# Designing a minibinder against D,D-heptose 1,7-bisphosphate phosphatase

The surface covered by this binder is made largely of loops, with several arginines and acidic residues surrounding exposed phenylalanine, proline and leucine side chains. It belongs to D,D-heptose 1,7-bisphosphate phosphatase from Actinomycetes. The binder is a helical protein of 89 residues.

Target sequence: MHRAAAPEPVLAVLFDRDDTIIEDGPFLNDPNGVRPRPGAERALRALRDRGLLVAVVTNQSGVARGLITTDQLREVNAEVDAQLGPFDSWQVCVHDDADGCECRKPRPGMVLAAAAALGVPPERCVMIGDTGGDVNAGLAAGAAAVLVPTARTRAEEVDAASAHPRARVADTITDAVHAVLREAR

Starting binder: RRRRRRRRRRRRRFREYREKISELLEKIEELAKETDNEKLLKLIAKFKEDFKEDFKIDPDEDIDFDKLRDLEDEGEFLLMQLKKEKKKR

Predicted starting complex, target first:
């Protein structure tokens, strides 16, 4: 097999939580503060209707930093799952940068763990998020990535995602999911 | 030419973070005078320390903008907690 094959269809989509599927609430600690972003519910439904698996992959350093408790994080994530789920996997890194873990994005550990939990190769996953850390976590795991920028996304993060052969930039989560669904066939 | 424009954007972004986080710290310090919540005051003291440390860096060198975003988010969180404590009174 020496000829490059057509890309294999996508089997799973992994989402960053904050500023991707819900509105950002810095160190959100109250489930009443969960606000889905426009189009997130419809986008997730479209993926599920096509039989794709969906997961959340999120850095929550607020736990290591003492800003939120594990119970508060659990309650917030349960509310996200109630409004936008069910998700087939939750990968949550509670470490701070100084902890040196393998799971905190941009490291690939959570993407690899999500793929394993879903029973799919990482190469059949797409990581969708609003930062270069999300994109790089996906790419480092061997997945594809889609950057959906917000006002806080840096121009160099957009440039890098535009330039990488396994990454792209989409204007909205809806556009990102439509692009994924076109390739999932 | 791309290097020069990228360098200017990095410097501007660094200054914007410094200004925003400094404004947050001013608001936090004012409201902190009104609370005796020891855990919150300890977190505020750490936030002030982190602000001083993160902005010692030469902006032309190794800026970790993810770290600065996290610090801004921490400032916003602390301000929100202080406002919640004020409402309880």
């Amino acid at each position: 097999m020496h000829r490059a094959a057509a890309p294999e269809p996508v089997l799973a989509v992994l989402f960053d939580r904050d500023d991707t599927i819900i509105e950002d609430g810095p160190f959100l600690n109250d489930p009443n503060g969960v606000r889905p972003r426009p189009g997130a519910e419809r986008a997730l439904r479209a993926l599920r209707d096509r039989g794709l698996l969906v997961a959340v992959v999120t850095n929550q350093s607020g736990v290591a930093r003492g800003l939120i408790t594990t119970d508060q994080l659990r309650e917030v994530n349960a509310e996200v799952d109630a409004q936008l789920g069910p998700f087939d996997s939750w990968q949550v890194c509670v470490h701070d940068d100084a902890d040196g873990c393998e799971c905190r994005k941009p490291r690939p550990g959570m993407v690899l763990a999500a793929a394993a939990a879903l029973g799919v190769p990482p190469e059949r996953c797409v990581m969708i998020g609003d930062t270069g850390g999300d994109v790089n976590a996906g790419l480092a795991a061997g997945a594809a990535a889609v950057l959906v920028p917000t006002a806080r996304t840096r121009a160099e993060e957009v440039d890098a995602a535009s330039a990488h052969p396994r990454a792209r930039v989409a204007d909205t989560i809806t556009d990102a999911v439509h692009a994924v669904l076109r390739e999932a066939r | 030419r791309r290097r020069r424009r990228r360098r200017r954007r990095r410097r501007r972004r660094f200054r914007e973070y410094r200004e925003k986080i400094s404004e947050l710290l001013e608001k936090i310090e004012e409201l902190a005078k009104e609370t005796d919540n020891e855990k919150l005051l300890k977190l505020i003291a750490k936030f002030k320390e982190d602000f001083k440390e993160d902005f010692k860096i030469d902006p032309d060198e190794d800026i970790d903008f993810d770290k600065l975003r996290d610090l801004e988010d921490e400032g916003e969180f602390l301000l929100m907690q202080l406002k919640k404590e004020k409402k309880k009174r």

At the outset, the binder's third helix lies across target Pro26, Phe27 and Leu67 and reaches target Arg65, Arg104, Arg152 and Arg154. Its first and second helices touch the edges of this site.

Each round makes one or more substitutions in the parent sequence, meaning the best binder so far, and is compared with it. All structures and binding effects here are predictions, and none has been measured.

## The rim and the third helix

Round 1 changes Glu49 to Lys and Gln81 to Glu. Glu49, in the second helix, has no steady contact with the target, while Gln81, in the third, grazes target Asn29. The pair is favored by the calculation and enters the parent sequence. Glu81 now forms a hydrogen bond with target Asn29, and Lys49 stays clear of the interface. A carboxylate is a good acceptor for an amide, which may explain the gain, although neither substitution is tested alone.

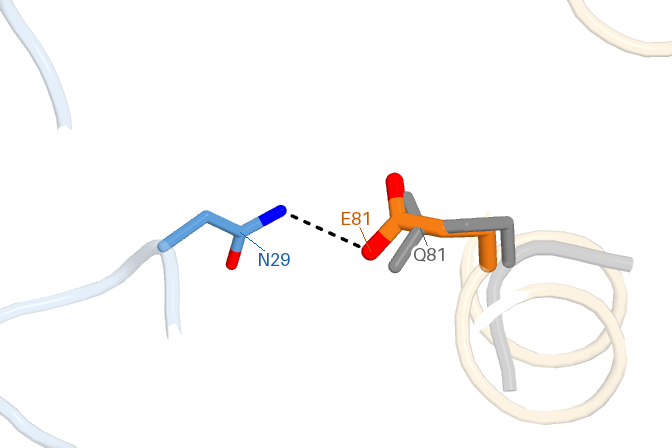
Gln81 to Glu beside target Asn29, with the old side chain gray, the new one orange and target residues blue. Only one of the repeated predictions is pictured each time, with dashes for its possible hydrogen bonds; the description keeps to bonds found in a majority of the models.

Round 2 combines Leu43 to Ala, Arg69 to Lys and Asp70 to Ala. Leu43, in the second helix, rests on target Leu67. In the third helix, Arg69 lies against target Arg152 and hydrogen bonds to its backbone, and Asp70 forms a salt bridge with target Arg104. Predicted binding is far weaker, and the binder has no reliable placement on the target. Trimming several contacting side chains probably removes too much, but the blame cannot be divided.

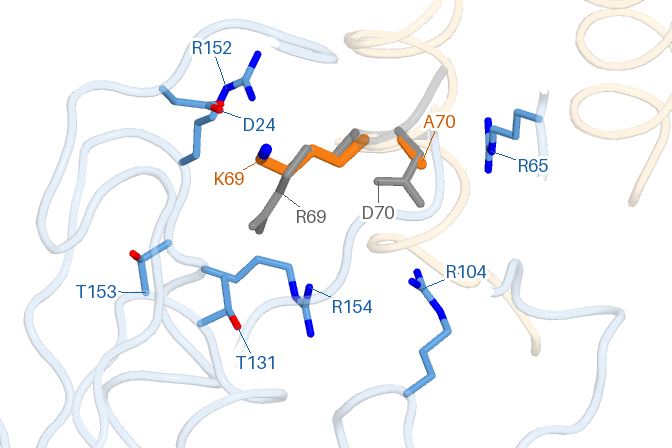
Arg69 to Lys and Asp70 to Ala, with target residues including Arg104 and Arg152.

Round 3 changes only Asp70 to Tyr, replacing the partner of target Arg104. The calculation disfavors it. Tyr70 hardly reaches that arginine, and binder Glu76 loses contact with target Pro26. A neutral ring cannot form a salt bridge, so the position seems to need negative charge.

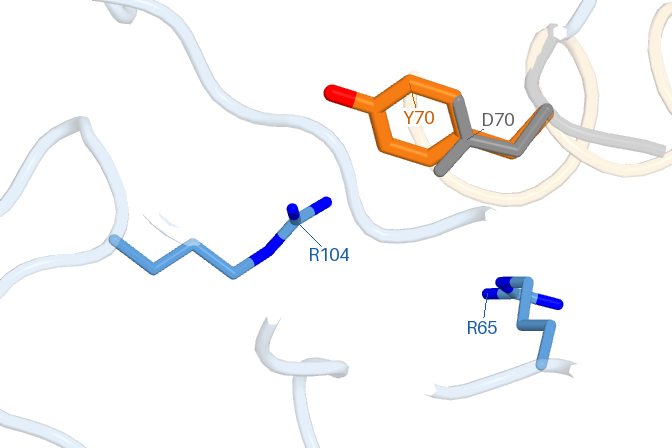
Asp70 to Tyr near target Arg65 and Arg104.

In round 4, Leu43 to Met accompanies Glu72 to Gly. Leu43 touches target Leu67, and Glu72, in the third helix, pairs with target Arg152. Predicted binding is essentially unchanged, so the parent sequence stays. Met43 keeps the leucine contact, while Gly72 gives up the salt bridge. That bridge may be dispensable, or new contacts, such as binder Met80 against target Gly25, may offset its loss.

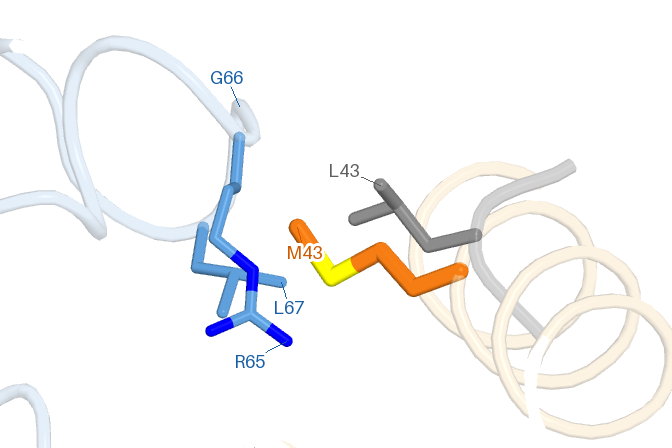
Leu43 to Met beside target Arg65, Gly66 and Leu67.

Round 5 brings Arg69 to His and Glu74 to Asp. Arg69 holds the backbone of target Arg152, while Glu74, also in the third helix, pairs with target Arg65 and leans on target Leu67. The combination is strongly disfavored by the calculation, which finds no dependable arrangement of the complex. Both replacements are shorter and may fall short of their partners.

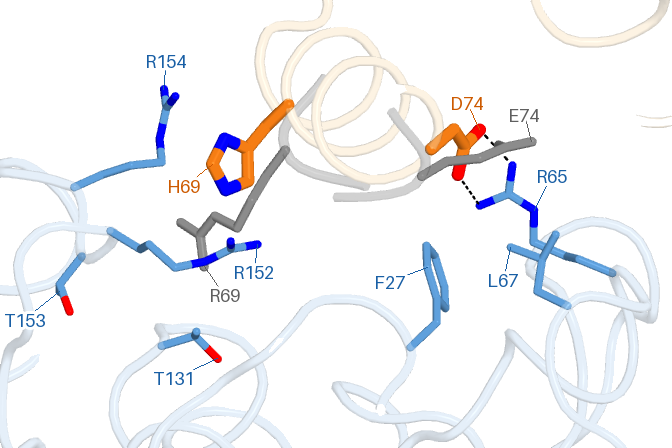
Arg69 to His and Glu74 to Asp, with target residues including Arg65, Leu67 and Arg152.

Round 6 changes Lys87 to Ala near the end of the third helix, where the lysine has no lasting target contact. The calculation is indifferent, and the parent sequence is retained. Ala87 makes no contact either, as expected for a position outside the interface.

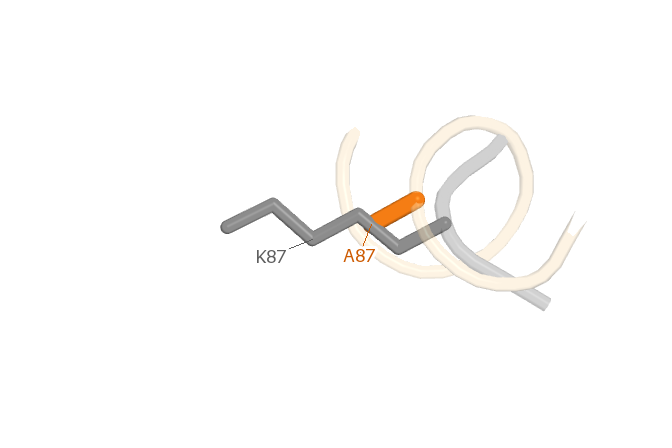
Lys87 to Ala, with no target residue close enough to be drawn.

Round 7 tries Phe77 to Met in the third helix, where the ring sits against target Phe27 and Leu67. Predicted binding becomes much weaker. Met77 touches the same residues, so the contacts alone do not explain the drop. A flat, rigid ring may fit this nonpolar patch more closely than a flexible chain does.

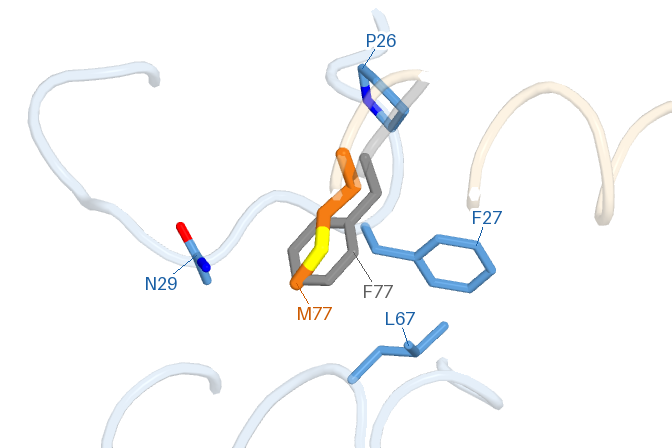
Phe77 to Met among target Pro26, Phe27, Asn29 and Leu67.

## Around the target's arginines

Round 8 changes Arg13 to Glu in the first helix, where the arginine lies against target Arg154. Predicted binding is stronger, and Glu13 joins the parent sequence. It keeps the packing and adds a salt bridge with target Arg154, which binder Asp66 stops bridging. Binder Arg6 and Arg9 also gain salt bridges with target Glu156 and Asp159, respectively. Replacing a like charge with an opposite one probably helps this helix settle against the target.

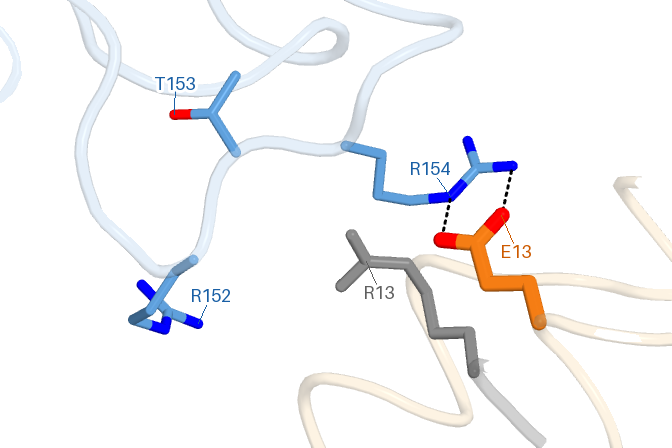
Arg13 to Glu beside target Arg152, Thr153 and Arg154.

Round 9 makes Asp70 to Glu, lengthening the side chain that pairs with target Arg104. The calculation shows no real preference, and Asp70 stays. Glu70 keeps that bridge, adds one with target Arg65 and hydrogen bonds to target Ser61, but also approaches the like charge of target Asp96. These effects may cancel. Together with round 3, this suggests that charge matters more here than exact length.

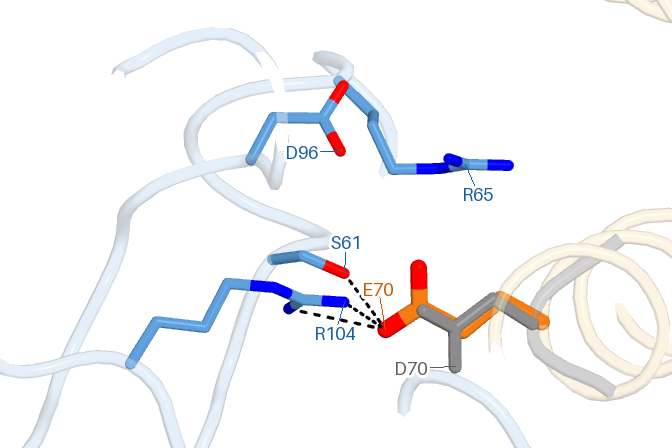
Asp70 to Glu among target Ser61, Arg65, Asp96 and Arg104.

Round 10 joins Phe65 to Ser, Asp66 to Lys and Phe77 to Met, all in the third helix. Phe65 rests on target Arg154, Asp66 is near target Glu157, and Phe77 covers target Phe27 and Leu67. The calculation heavily disfavors the set. Ser65 hydrogen bonds to target Glu157, binder Arg69 loses its salt bridge to that residue, and Lys66 makes only glancing contacts. Met77 alone was very costly in round 7 and could account for this result.

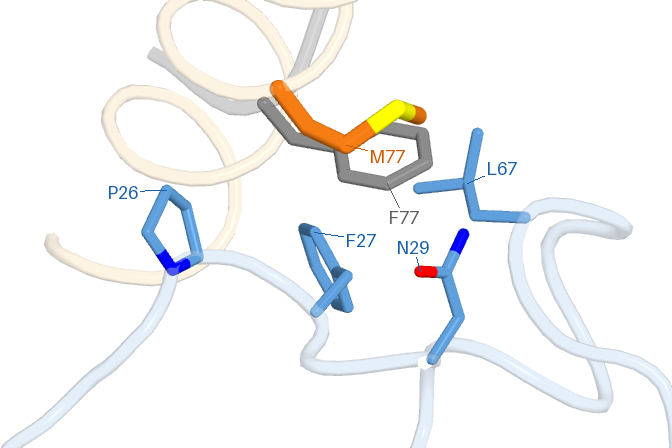
Phe77 to Met with target Pro26, Phe27, Asn29 and Leu67.

Round 11 introduces Arg6 to Lys, Arg9 to Tyr and Glu76 to Lys. The two arginines pair with target Glu156 and Asp159, and Glu76, in the third helix, sits near the like charge of target Asp24. Predicted binding holds level, leaving the parent sequence as it is. Lys6 preserves its bridge, Tyr9 loses contact, and Lys76 brushes target Pro26. The bridge from position 9 appears expendable, unless relief of repulsion at position 76 compensates.

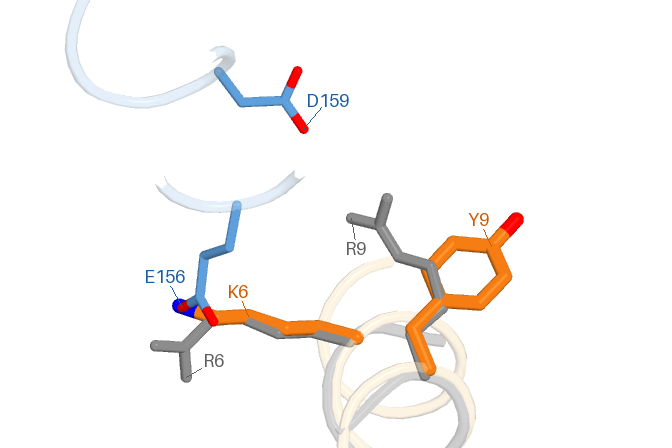
Arg6 to Lys and Arg9 to Tyr near target Glu156 and Asp159.

Round 12 changes Glu74 to Pro. The glutamate lies against target Arg65 and Leu67 and forms a salt bridge with the former. The result is far weaker predicted binding. Pro74 loses both partners and touches target Phe27 instead. Proline cannot donate the backbone hydrogen bond that a helix needs, so it probably distorts the binder's main contact surface.

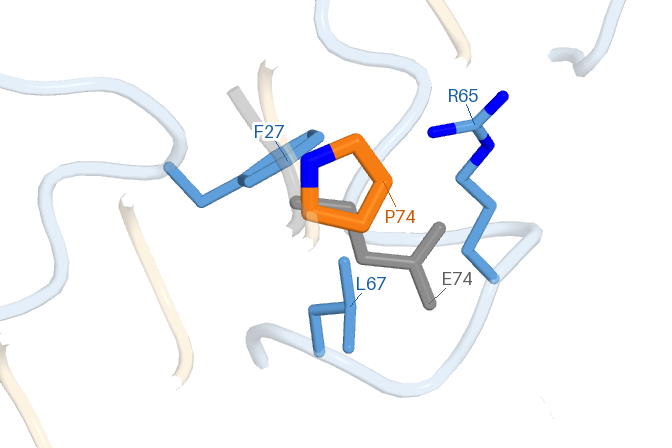
Glu74 to Pro beside target Phe27, Arg65 and Leu67.

Round 13 pairs Arg9 to Leu with Arg69 to His. Arg9 bridges to target Asp159, while Arg69 contacts target Thr131 and Arg152 and bridges to target Glu157. This design is disfavored by the calculation. Leu9 has no steady contact, and His69 still hydrogen bonds to target Arg152 but loses the other partners. Since replacing Arg9 was tolerated in round 11, the shorter, mostly neutral histidine is the likelier cause.

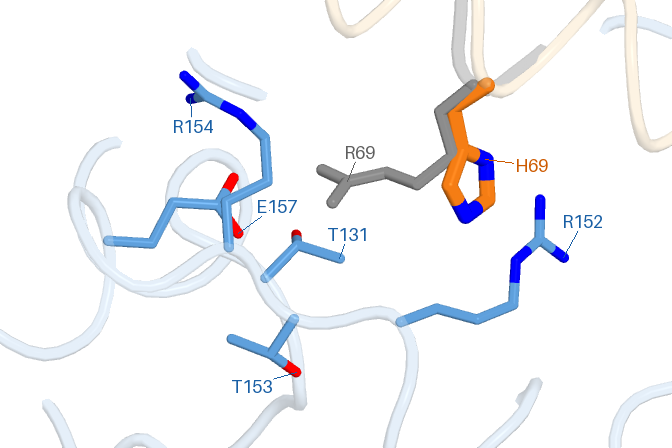
Arg69 to His with target residues including Thr131, Arg152 and Glu157.

## The Phe27 and Leu67 patch and its surroundings

Round 14 changes Lys39 to Glu in the second helix, where the lysine only skims target Gly66. Predicted binding is about the same, and the substitution is not kept. Glu39 has no steady contact, and binder Arg9 lets go of target Asp159. Neither contact seems to contribute much.

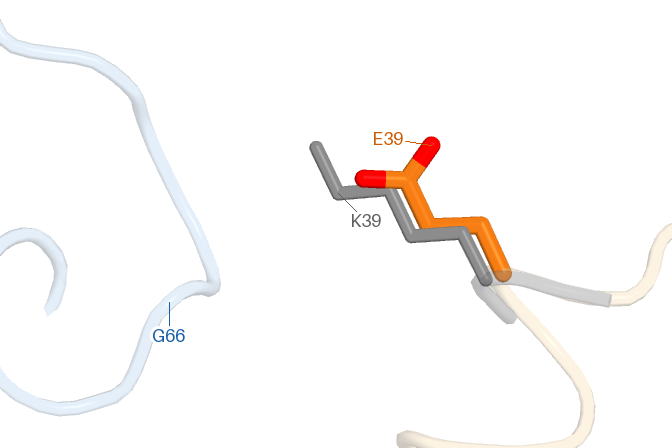
Lys39 to Glu near target Gly66.

Round 15 combines Glu26 to Lys, Leu43 to His and Glu74 to Val. Glu26, in the first helix, is away from the interface, Leu43 touches target Leu67, and Glu74 contacts target Arg65 and Leu67. The calculation favors the trio, and all three pass into the parent sequence. Lys26 makes no contact, while His43 packs against target Gly66 and Leu67 and hydrogen bonds to the glycine's backbone. Val74 nestles among target Phe27, Arg65 and Leu67, and binder Asp70 takes over the salt bridge with that arginine. Better nonpolar packing and the added hydrogen bond are plausible reasons, though no substitution is isolated.

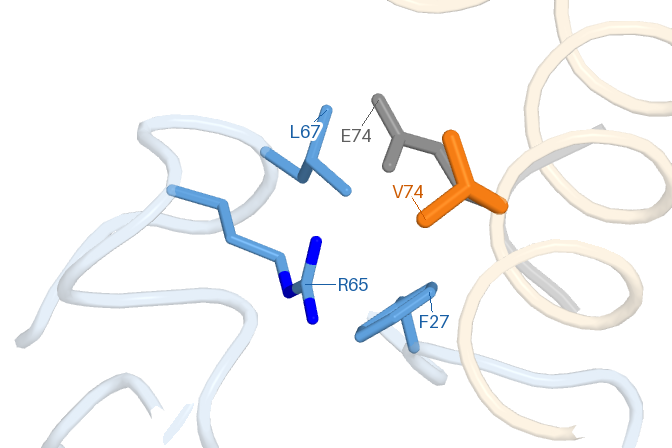
Glu74 to Val among target Phe27, Arg65 and Leu67.

Round 16 makes Val74 to Trp and Phe77 to Tyr. Both old residues touch target Phe27 and Leu67, and Val74 also meets target Arg65. Predicted binding is much weaker. The new rings keep those partners, and Tyr77 reaches target Pro26, but the hydrogen bonds from binder His43 and Glu81 disappear. Extra bulk may push the neighboring contacts apart.

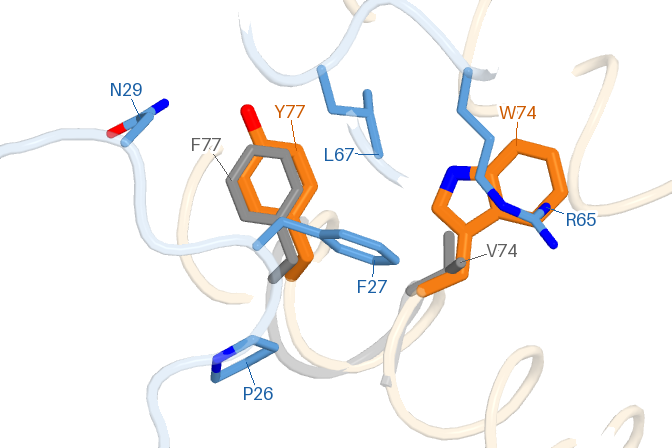
Val74 to Trp and Phe77 to Tyr, with target residues including Pro26, Phe27 and Leu67.

Round 17 changes Asp73 to Gly, Phe77 to Ile and Lys84 to Gln, all in the third helix. Asp73 lies on target Pro26 and Phe27 and bridges to target Arg152, Phe77 spans target Phe27 and Leu67, and Lys84 grazes target Asn29. The set is strongly disfavored by the calculation. Gly73 loses the bridge and most of the packing, Ile77 no longer reaches target Leu67, and Gln84 has no steady contact. The smaller side chains probably leave the patch poorly covered, and glycine may also loosen the helix.

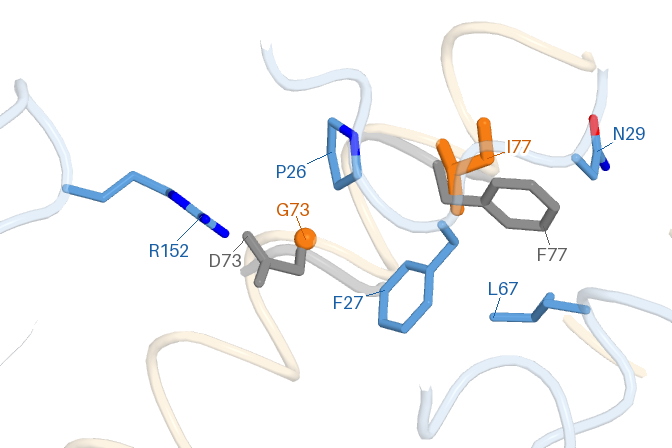
Asp73 to Gly and Phe77 to Ile, with target residues including Phe27, Leu67 and Arg152.

Round 18 tries Phe65 to Tyr and Glu76 to Gln, whose old side chains rest on target Arg154 and Pro26, respectively. Predicted binding is weaker. Both contacts survive, and Tyr65 also touches target Glu156 and Glu157, hydrogen bonding to the former. However, binder Arg6 loses its bridge to target Glu156, and binder His43 loses its hydrogen bond. The new hydroxyl may displace a better interaction, though Gln76 could also contribute.

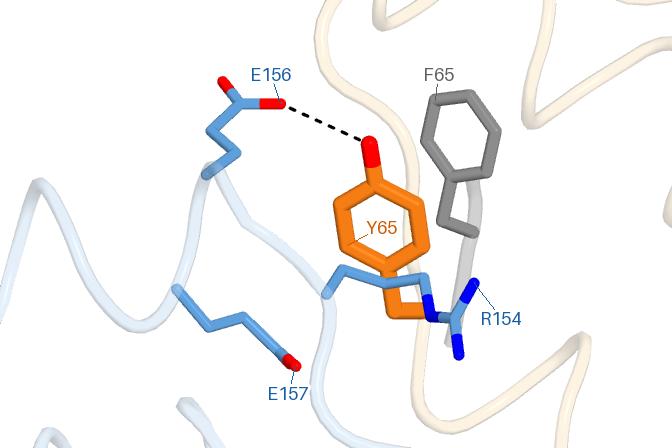
Phe65 to Tyr beside target Arg154, Glu156 and Glu157.

## The interface as a whole

The best design is the one from round 15, carrying Arg13 to Glu, Glu26 to Lys, Leu43 to His, Glu49 to Lys, Glu74 to Val and Gln81 to Glu. Its predicted binding is far stronger than that of the starting binder, and its interface is modelled with confidence.

Final binder: RRRRRRRRRRRREFREYREKISELLKKIEELAKETDNEKLLKHIAKFKKDFKEDFKIDPDEDIDFDKLRDLEDVGEFLLMELKKEKKKR

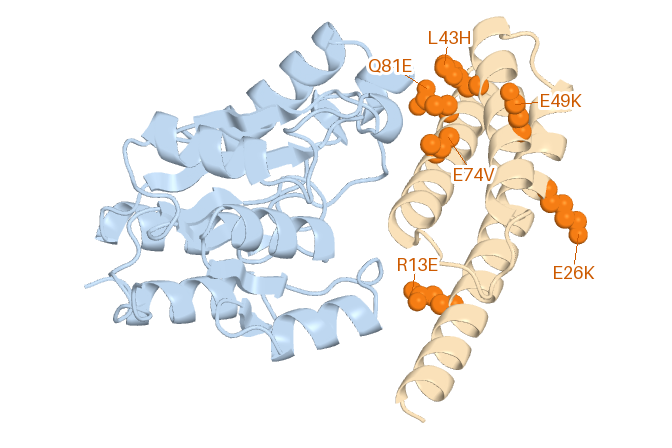
The whole final complex, with the target pale blue, the binder pale orange and side chains that differ from the start as orange spheres.

The predictions favor a closely fitted nonpolar center. Binder Phe77 covers target Phe27 and Leu67, with a compact valine beside it at position 74 and Met80 on target Gly25 and Pro26. Around this center, they favor acids facing the target's arginines: Glu13 for target Arg154, Asp or Glu at position 70 for target Arg104 and Arg65, and Asp73 for target Arg152. Binder Arg69 supplies the reach and charge to hold the backbone of target Arg152 and pair with target Glu157.

At the rim, the favored design keeps binder Phe65 on target Arg154 and a positive residue at position 6 for target Glu156. It places the hydrogen bonding partners His43 and Glu81 by target Gly66 and Asn29, although their support comes only from combined substitutions.

The predictions argue against replacing binder Phe77 or Arg69, removing the charge at position 70, putting proline in the middle of the third helix, or enlarging positions 74 and 77 together. They also suggest that an added contact is worth little if it displaces others.